# Fitting a nanobody to a beta/gamma crystallin

The target is a beta/gamma crystallin from Actinomycetes, possibly a single domain of the protein. Its binding site spans several strands and neighboring loops, with both hydrophobic and polar side chains.

Target sequence: MRRTATALGCLALATALPVASAAPAQAAQGTLTVGFQRFENPSGCYTASLWPMSVQNDADTRAVVYSGPDCTGEQVGVVEPGESGVFEFGTSVRID

Starting nanobody: EVQLVESGGGLVQAGGSLRLSCVASGIIDPNGFTAWYRQPPGNERDWVATIFKDRTFYADSVKGRFTVSRDNAKNTLYLQMNSLEPEDTATYYCWDQKAQIWGQGTLVTVSS

Predicted structure:
């Protein structure tokens, strides 16, 4: 009989769960300005509320502009540190 | 501290023209994002025109009639408004993205 309750042990393997030593998300240092809003030490995705979308990047990492909300859709531009840009087809911007 | 002051508004007949000015009191980025907005009576503030570096952008309702320009030596943004219509009646504001400031507005009234 192989009742091998070994099945119990296998469940413990859910440990593969690691996890989550996921690479840490790191905030940029400095200020990202998107339309009417300033974000200190920004991290993640920001949706503009004005058209044409305007981004001023006074942070230390690049900001990537996307055509859809929540940084979905196509990449339509990049704003390097210290630069600004205007994006007629931009809806959101990611900076990490 | 930077301040923006609009001027040039007034009463004009339909079909007429006005030129609005927005003078900055401090140093602004001569290649930065600066825009005109307008607020019709009882309504929300609507975008009109933007200048960024040498690029200009216009709301569909004003294309071909309005021209935005900048004189960096005078620290001044202009809005030339031609072929004015009663629907252009509003308080016009300038806005600078870097400073995140608005002017106090100048009233334009277009009578039929």
């Amino acid at each position: 009989m192989r009742r091998t309750a070994t099945a119990l042990g296998c469940l413990a393997l859910a440990t593969a769960l690691p996890v989550a030593s996921a690479a840490p998300a790191q905030a940029a240092q400095g200020t990202l300005t998107v339309g009417f809003q300033r974000f200190e030490n920004p991290s993640g995705c920001y949706t503009a509320s004005l058209w044409p979308m305007s981004v001023q990047n006074d942070a230390d990492t690049r900001a990537v502009v996307y055509s859809g909300p929540d940084c979905t859709g196509e990449q339509v531009g990049v704003v390097e540190p210290g630069e600004s840009g205007v994006f007629e087809f931009g809806t959101s911007v990611r900076i990490d | 501290e930077v301040q923006l002051v609009e001027s040039g508004g007034g009463l004009v007949q339909a079909g007429g023209s006005l030129r609005l000015s927005c003078v900055a009191s401090g140093i602004i980025d001569p290649n930065g994002f600066t825009a005109w907005y307008r607020q019709p009576p009882g309504n929300e503030r609507d975008w009109v025109a933007t200048i960024f570096k040498d690029r200009t952008f216009y709301a569909d309702s004003v294309k071909g009639r309005f021209t935005v320009s900048r004189d960096n030596a005078k620290n001044t943004l202009y809005l030339q408004m031609n072929s004015l219509e009663p629907e252009d009646t509003a308080t016009y504001y300038c806005w600078d993205q870097k400073a995140q400031i608005w002017g106090q507005g100048t009233l334009v009234t277009v009578s039929s």

Numbering is sequential along each chain, not by an antibody scheme. Every structure and outcome here is a computational prediction, and none comes from an assay.

At the start, the binder's CDR1 and CDR2 lie against the target's P52, S54 and S84 to V86, while CDR3 and the framework surround the target's F36. Each candidate is made from the running best and compared with it. Mutations always refer to the binder.

## The aromatic face and CDR3

Problem 1. The binder's F33 packs on target S54 and V86. Its K98 rests on target Q56 and makes a backbone hydrogen bond to R38. What does F33W + K98R do?

Solution. It is predicted to weaken binding sharply, and the model finds no reliable pose. Tryptophan may be too bulky here, but this pair cannot separate the two mutations.

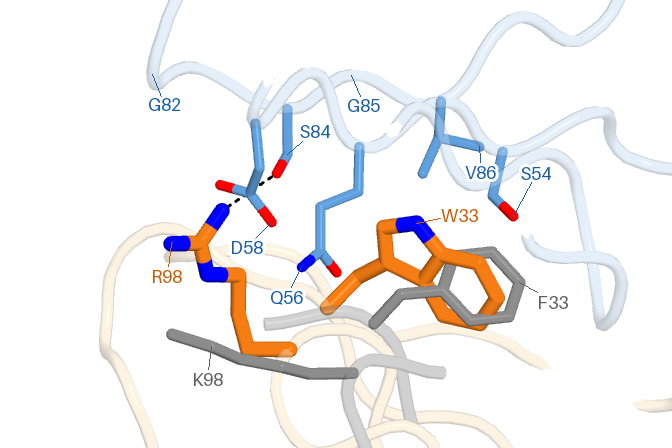
F33W + K98R near target S54, Q56, D58 and V86, with old side chains gray, new ones orange and target residues blue. Dashes in these pictures mark polar contacts in a single prediction; the text follows the consensus of the predictions, so the two can differ.

Problem 2. In CDR2, F52 covers target S84, G85 and V86, and F57 covers target P52, V86 and E88. How does F52D + F57S fare?

Solution. The candidate is far less likely to bind, by the model, and has no convincing placement. Small polar groups probably cannot replace the flat surfaces of two rings.

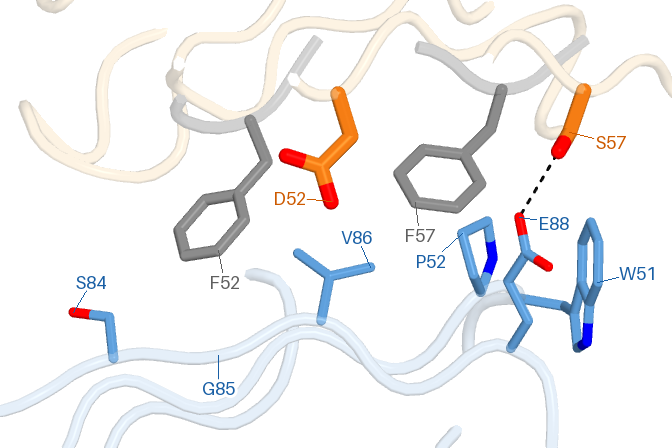
F52D + F57S with target W51, P52, S84 to V86 and E88.

Problem 3. The binder's W95 packs on target G35, F36 and L50, and its F52 on S84 to V86. What follows from F52T + W95Q?

Solution. Predicted affinity is lower, and the pose changes. T52 only grazes target S84, and Q95 has no lasting contact. Losing aromatic packing on two patches is the likely cause.

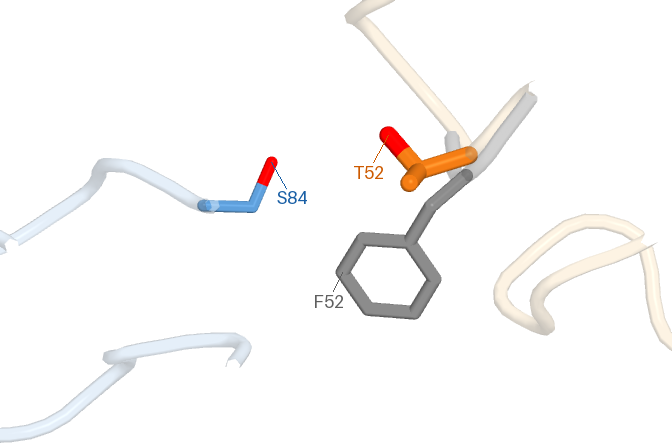
F52T beside target S84, with the old binder laid onto the new pose.

Problem 4. The binder's T50 just brushes target P52, while its K98 touches Q56 and R38. What is the effect of T50S + K98R?

Solution. The pair is predicted to strengthen binding greatly and becomes the running best. R98 keeps lysine's contacts and adds a salt bridge to target D58, plausibly through its longer reach. S50 has no steady contact, but the binder's F33 gains target P52, so either mutation may contribute. In hindsight, F33W is the likelier liability in the first candidate.

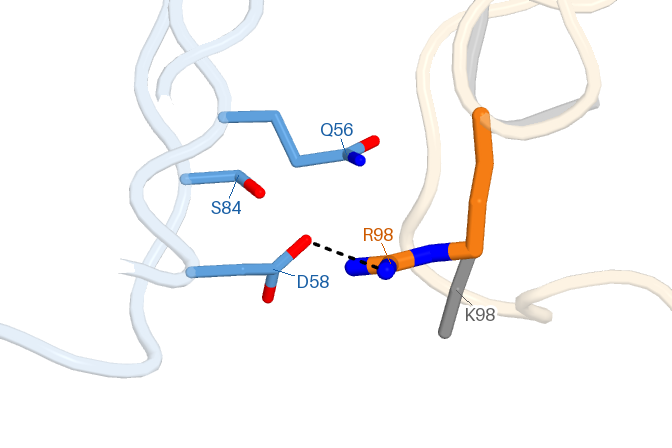
K98R with target Q56, D58 and S84.

Problem 5. The binder's F33 now contacts target L50, P52, S54 and V86, and its F52 still covers S84 to V86. What about F33M + F52R?

Solution. Predicted affinity falls steeply, with no dependable pose. Two flexible chains, one charged, presumably suit this uncharged surface less than rigid rings do.

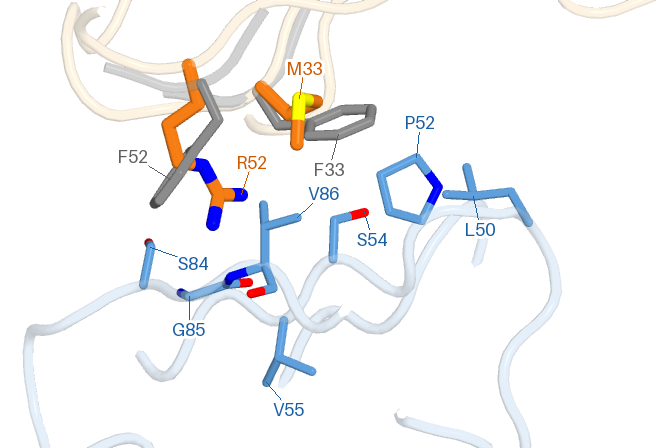
F33M + F52R laid onto the earlier pose, with target L50, P52, S54 and S84 to V86.

Problem 6. The binder's R98 engages target R38, Q56 and D58. What does R98Q do?

Solution. This mutation is predicted to destabilize the complex severely. Q98 retains only the backbone bond to target R38. Elsewhere, the binder's F33 loses target L50, and its R55 loses a hydrogen bond to the V86 backbone. Arginine's charge and reach appear to steady the wider interface.

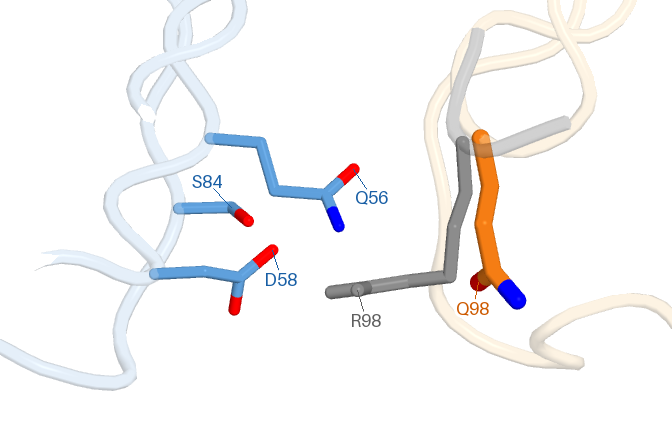
R98Q with target Q56, D58 and S84.

## The CDR3 flank and the CDR2 rings

Problem 7. The binder's T34 has no steady target contact, and its A99 only skims target R38. How does T34M + A99S compare?

Solution. Predicted affinity is higher, and both mutations join the running best. M34 still makes no steady contact and S99 still skims R38, so the contacts do not explain the gain.

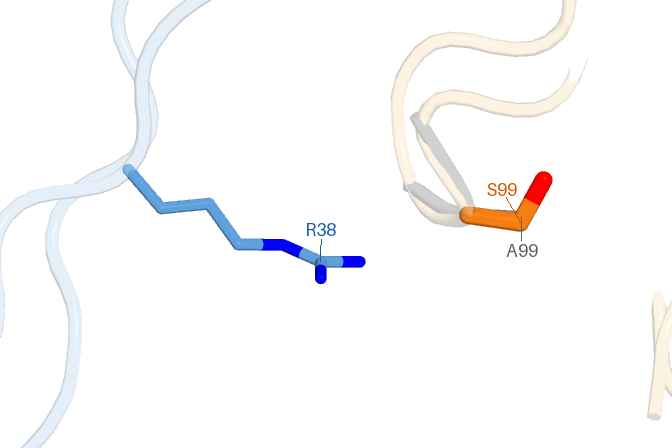
A99S beside target R38.

Problem 8. The binder's F57 lies against target W51, P52, V86 and E88. What happens with F57L?

Solution. The model makes this candidate much less likely to bind and cannot place it with confidence. Leucine is hydrophobic too, which suggests that the ring's size and flatness matter.

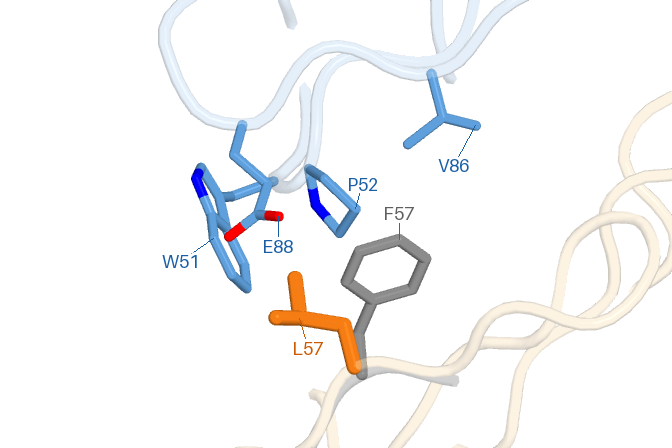
F57L laid onto the earlier pose, with target W51, P52, V86 and E88.

Problem 9. The binder's F52 covers target S84 to V86, and its S99 sits at the edge of target R38. What does F52L + S99D bring?

Solution. Binding is predicted to weaken greatly, and no trustworthy pose emerges. Aspartate near arginine looks attractive, but any benefit may be outweighed by losing a ring that can lie flat over target G85. Either mutation could be responsible.

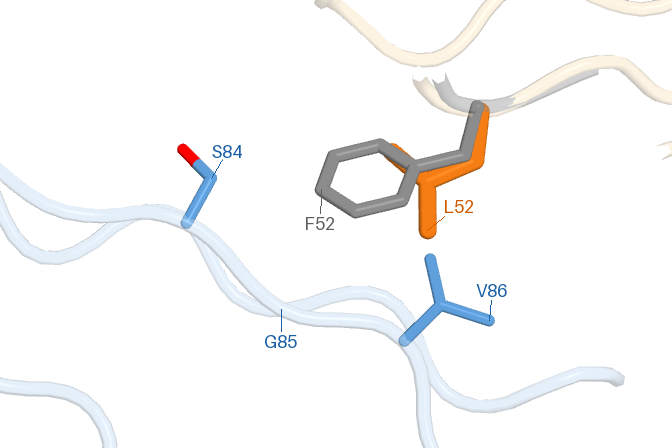
F52L laid onto the earlier pose, with target S84, G85 and V86.

Problem 10. The binder's Q100 hydrogen-bonds to the backbone of target G35 and packs on F36. What does Q100L do?

Solution. It is predicted to stabilize the complex and enters the running best. L100 gives up the hydrogen bond and packs on target F36 and R38. Nonpolar contact with the ring and arginine's hydrocarbon stem seems worth more than that bond.

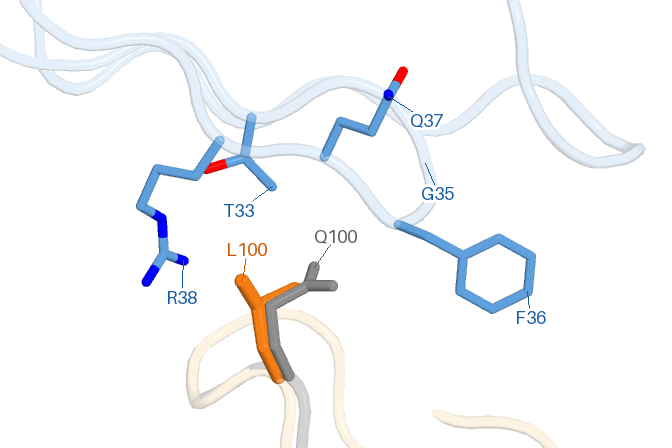
Q100L with target T33, G35, F36, Q37 and R38.

Problem 11. The binder's F57 still spans target W51, P52, V86 and E88. How does F57V fare?

Solution. Predicted affinity is far lower, and the pose is unresolved. Like leucine, valine probably covers too little of this patch.

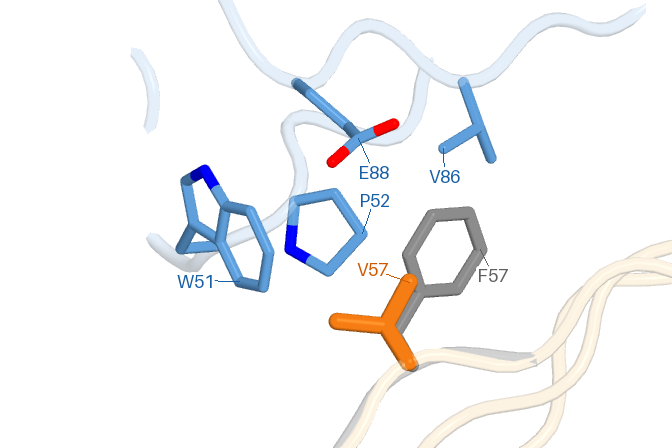
F57V laid onto the earlier pose, with target W51, P52, V86 and E88.

## CDR1 and the rim of the site

Problem 12. The binder's F33 touches target L50, P52, S54 and V86, and its F52 touches S84 to V86. What follows from F33V + F52L?

Solution. The pair is predicted to destabilize the complex strongly. L52 keeps the same partners, but V33 reaches only target S54 and V86. The binder's F57 loses target W51 and P52, and its R55 loses a salt bridge to E88, although its W47 picks up P52. The rings appear to support one another.

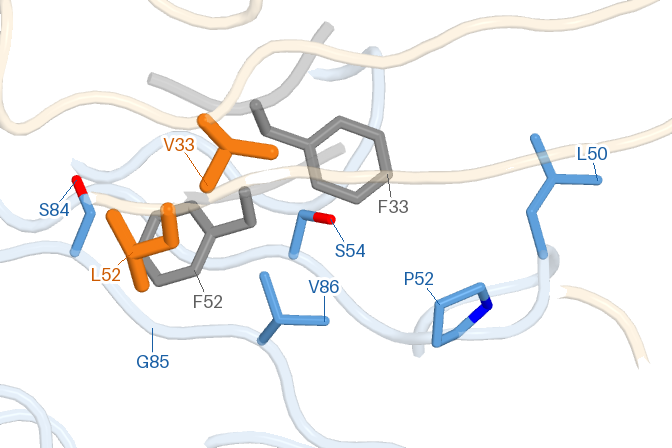
F33V + F52L with target L50, P52, S54 and S84 to V86.

Problem 13. The binder's F57 packs on target W51, P52, V86 and E88, and its L100 on F36 and R38. What is the effect of F57Y + L100F?

Solution. The candidate is less likely to bind, by the model. F100 adds target T33 and Q37, and the binder's W47 gains P52, but Y57 loses W51. Also gone are the binder's F33 contact with L50, its W95 contact with G35 and its R55 bridge to E88. Extra bulk at either position may displace the established packing.

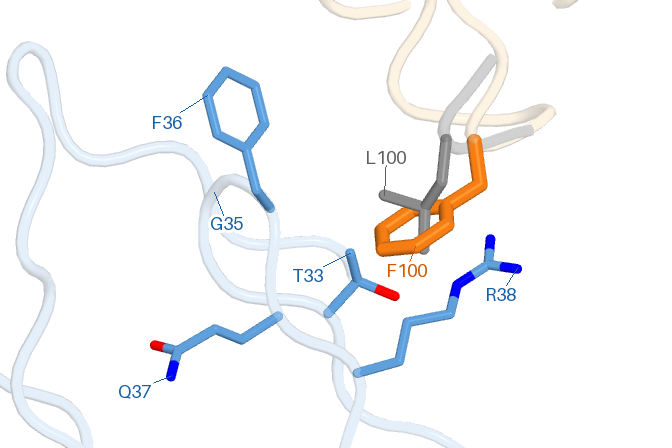
L100F with target T33, G35, F36, Q37 and R38.

Problem 14. The binder's F33 sits among target L50, P52, S54 and V86. What does F33L do alone?

Solution. It is predicted to weaken binding. L33 makes only glancing contact with target S54 and V86, so leucine seems too small to fill the space.

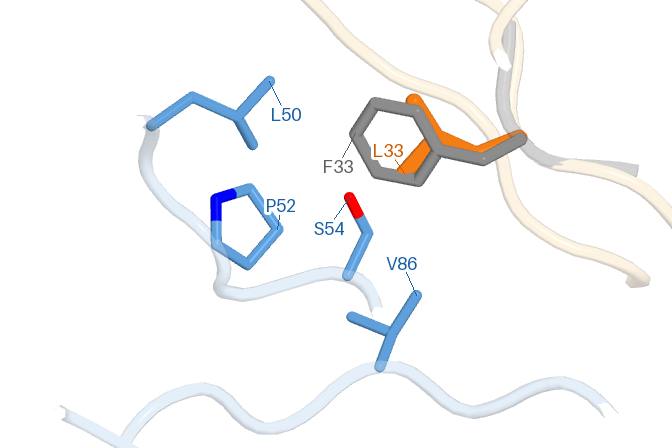
F33L with target L50, P52, S54 and V86.

Problem 15. The binder's R55 bonds to the target's V86 backbone and pairs with E88. Its R98 engages target R38, Q56 and D58. What about R55W + R98T?

Solution. Predicted affinity drops sharply. W55 finds no stable partner, while T98 keeps the backbone bond to target R38 and hydrogen-bonds to Q56. The binder's W47 gains target P52 and its F57 loses W51. Removing both salt bridges probably accounts for much of the loss.

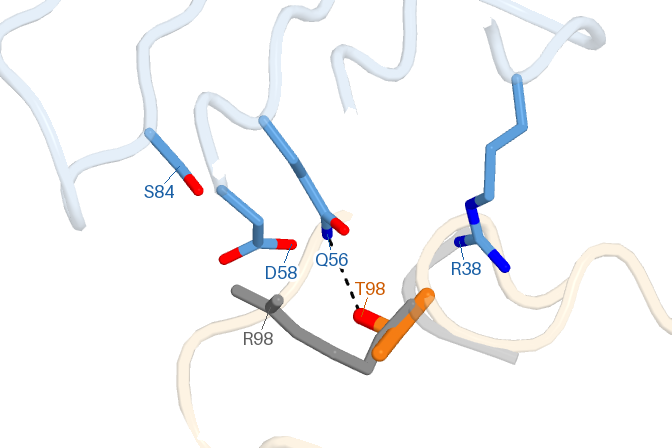
R98T with target R38, Q56, D58 and S84.

Problem 16. The binder's F33 packs on target L50, P52, S54 and V86, and its R98 contacts R38, Q56 and D58. How does F33Y + R98K compare?

Solution. Binding is predicted to weaken greatly, and the nanobody docks differently. Y33 packs on and hydrogen-bonds to target S67, while K98 lands on W51. The added hydroxyl may not fit the original site, though lysine could also contribute.

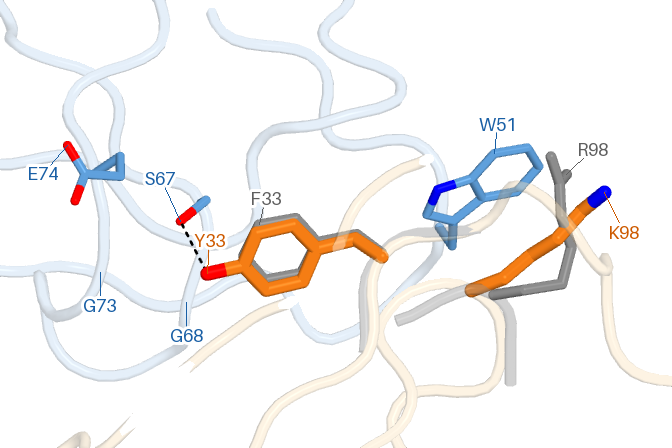
F33Y + R98K with target W51, S67 and E74, the old binder laid onto the new pose.

Problem 17. The binder's F33 has those same partners, and its L100 rests on target F36 and R38. What does F33Y + L100F do?

Solution. By the model, this candidate is far less likely to bind, and its pose shifts. Y33 again bonds to target S67, and F100 moves to A48, S49, L50, W51 and T91. Both tyrosine-33 candidates relocate, which points toward the hydroxyl without isolating it.

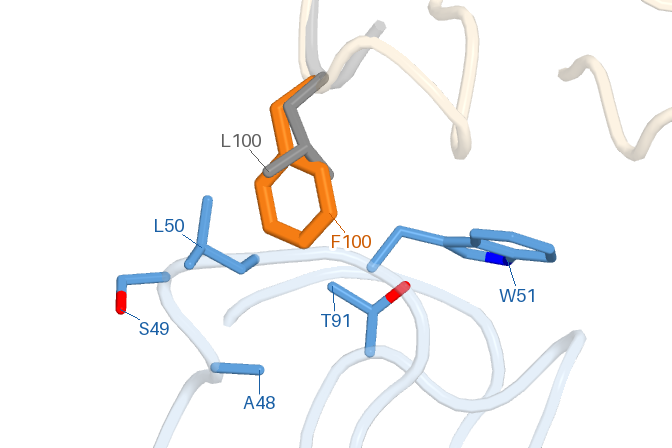
L100F with target A48 to W51 and T91, the old binder laid onto the new pose.

## What this target wants from a binder

The best design overall is candidate 10, carrying T34M + T50S + K98R + A99S + Q100L. Its predicted affinity is far higher than the starting nanobody's, and its interface is modelled with confidence.

Final nanobody: EVQLVESGGGLVQAGGSLRLSCVASGIIDPNGFMAWYRQPPGNERDWVASIFKDRTFYADSVKGRFTVSRDNAKNTLYLQMNSLEPEDTATYYCWDQRSLIWGQGTLVTVSS

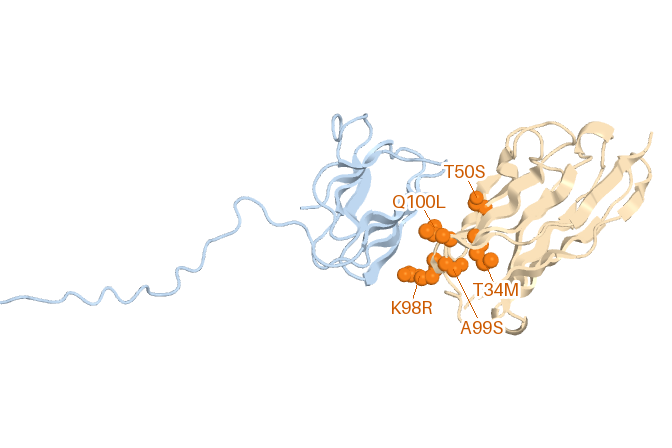
The final complex, with the target pale blue, the binder pale orange and the side chains that differ from the start as orange spheres.

The predictions favor phenylalanine at binder positions 33, 52 and 57, together covering the target's L50 to P52, S54 and S84 to V86. Single mutations support this at 33 and 57, whereas 52 changes only in pairs. Around target F36, they favor the binder's W95 and a medium-sized hydrophobe, L100. The binder's Y37 and W102 also pack there, and its Q97 hydrogen-bonds to target G35 and S54, but these are never varied.

At the rim, the predictions favor arginine at 98 for target D58 and, less directly, at 55 for E88. The binder's M34, S50 and S99 come with predicted gains, but their individual roles are unknown. The changes to avoid are replacing the central rings with aliphatic or polar side chains, removing the rim's positive charges and, on the evidence of paired mutations, enlarging position 33.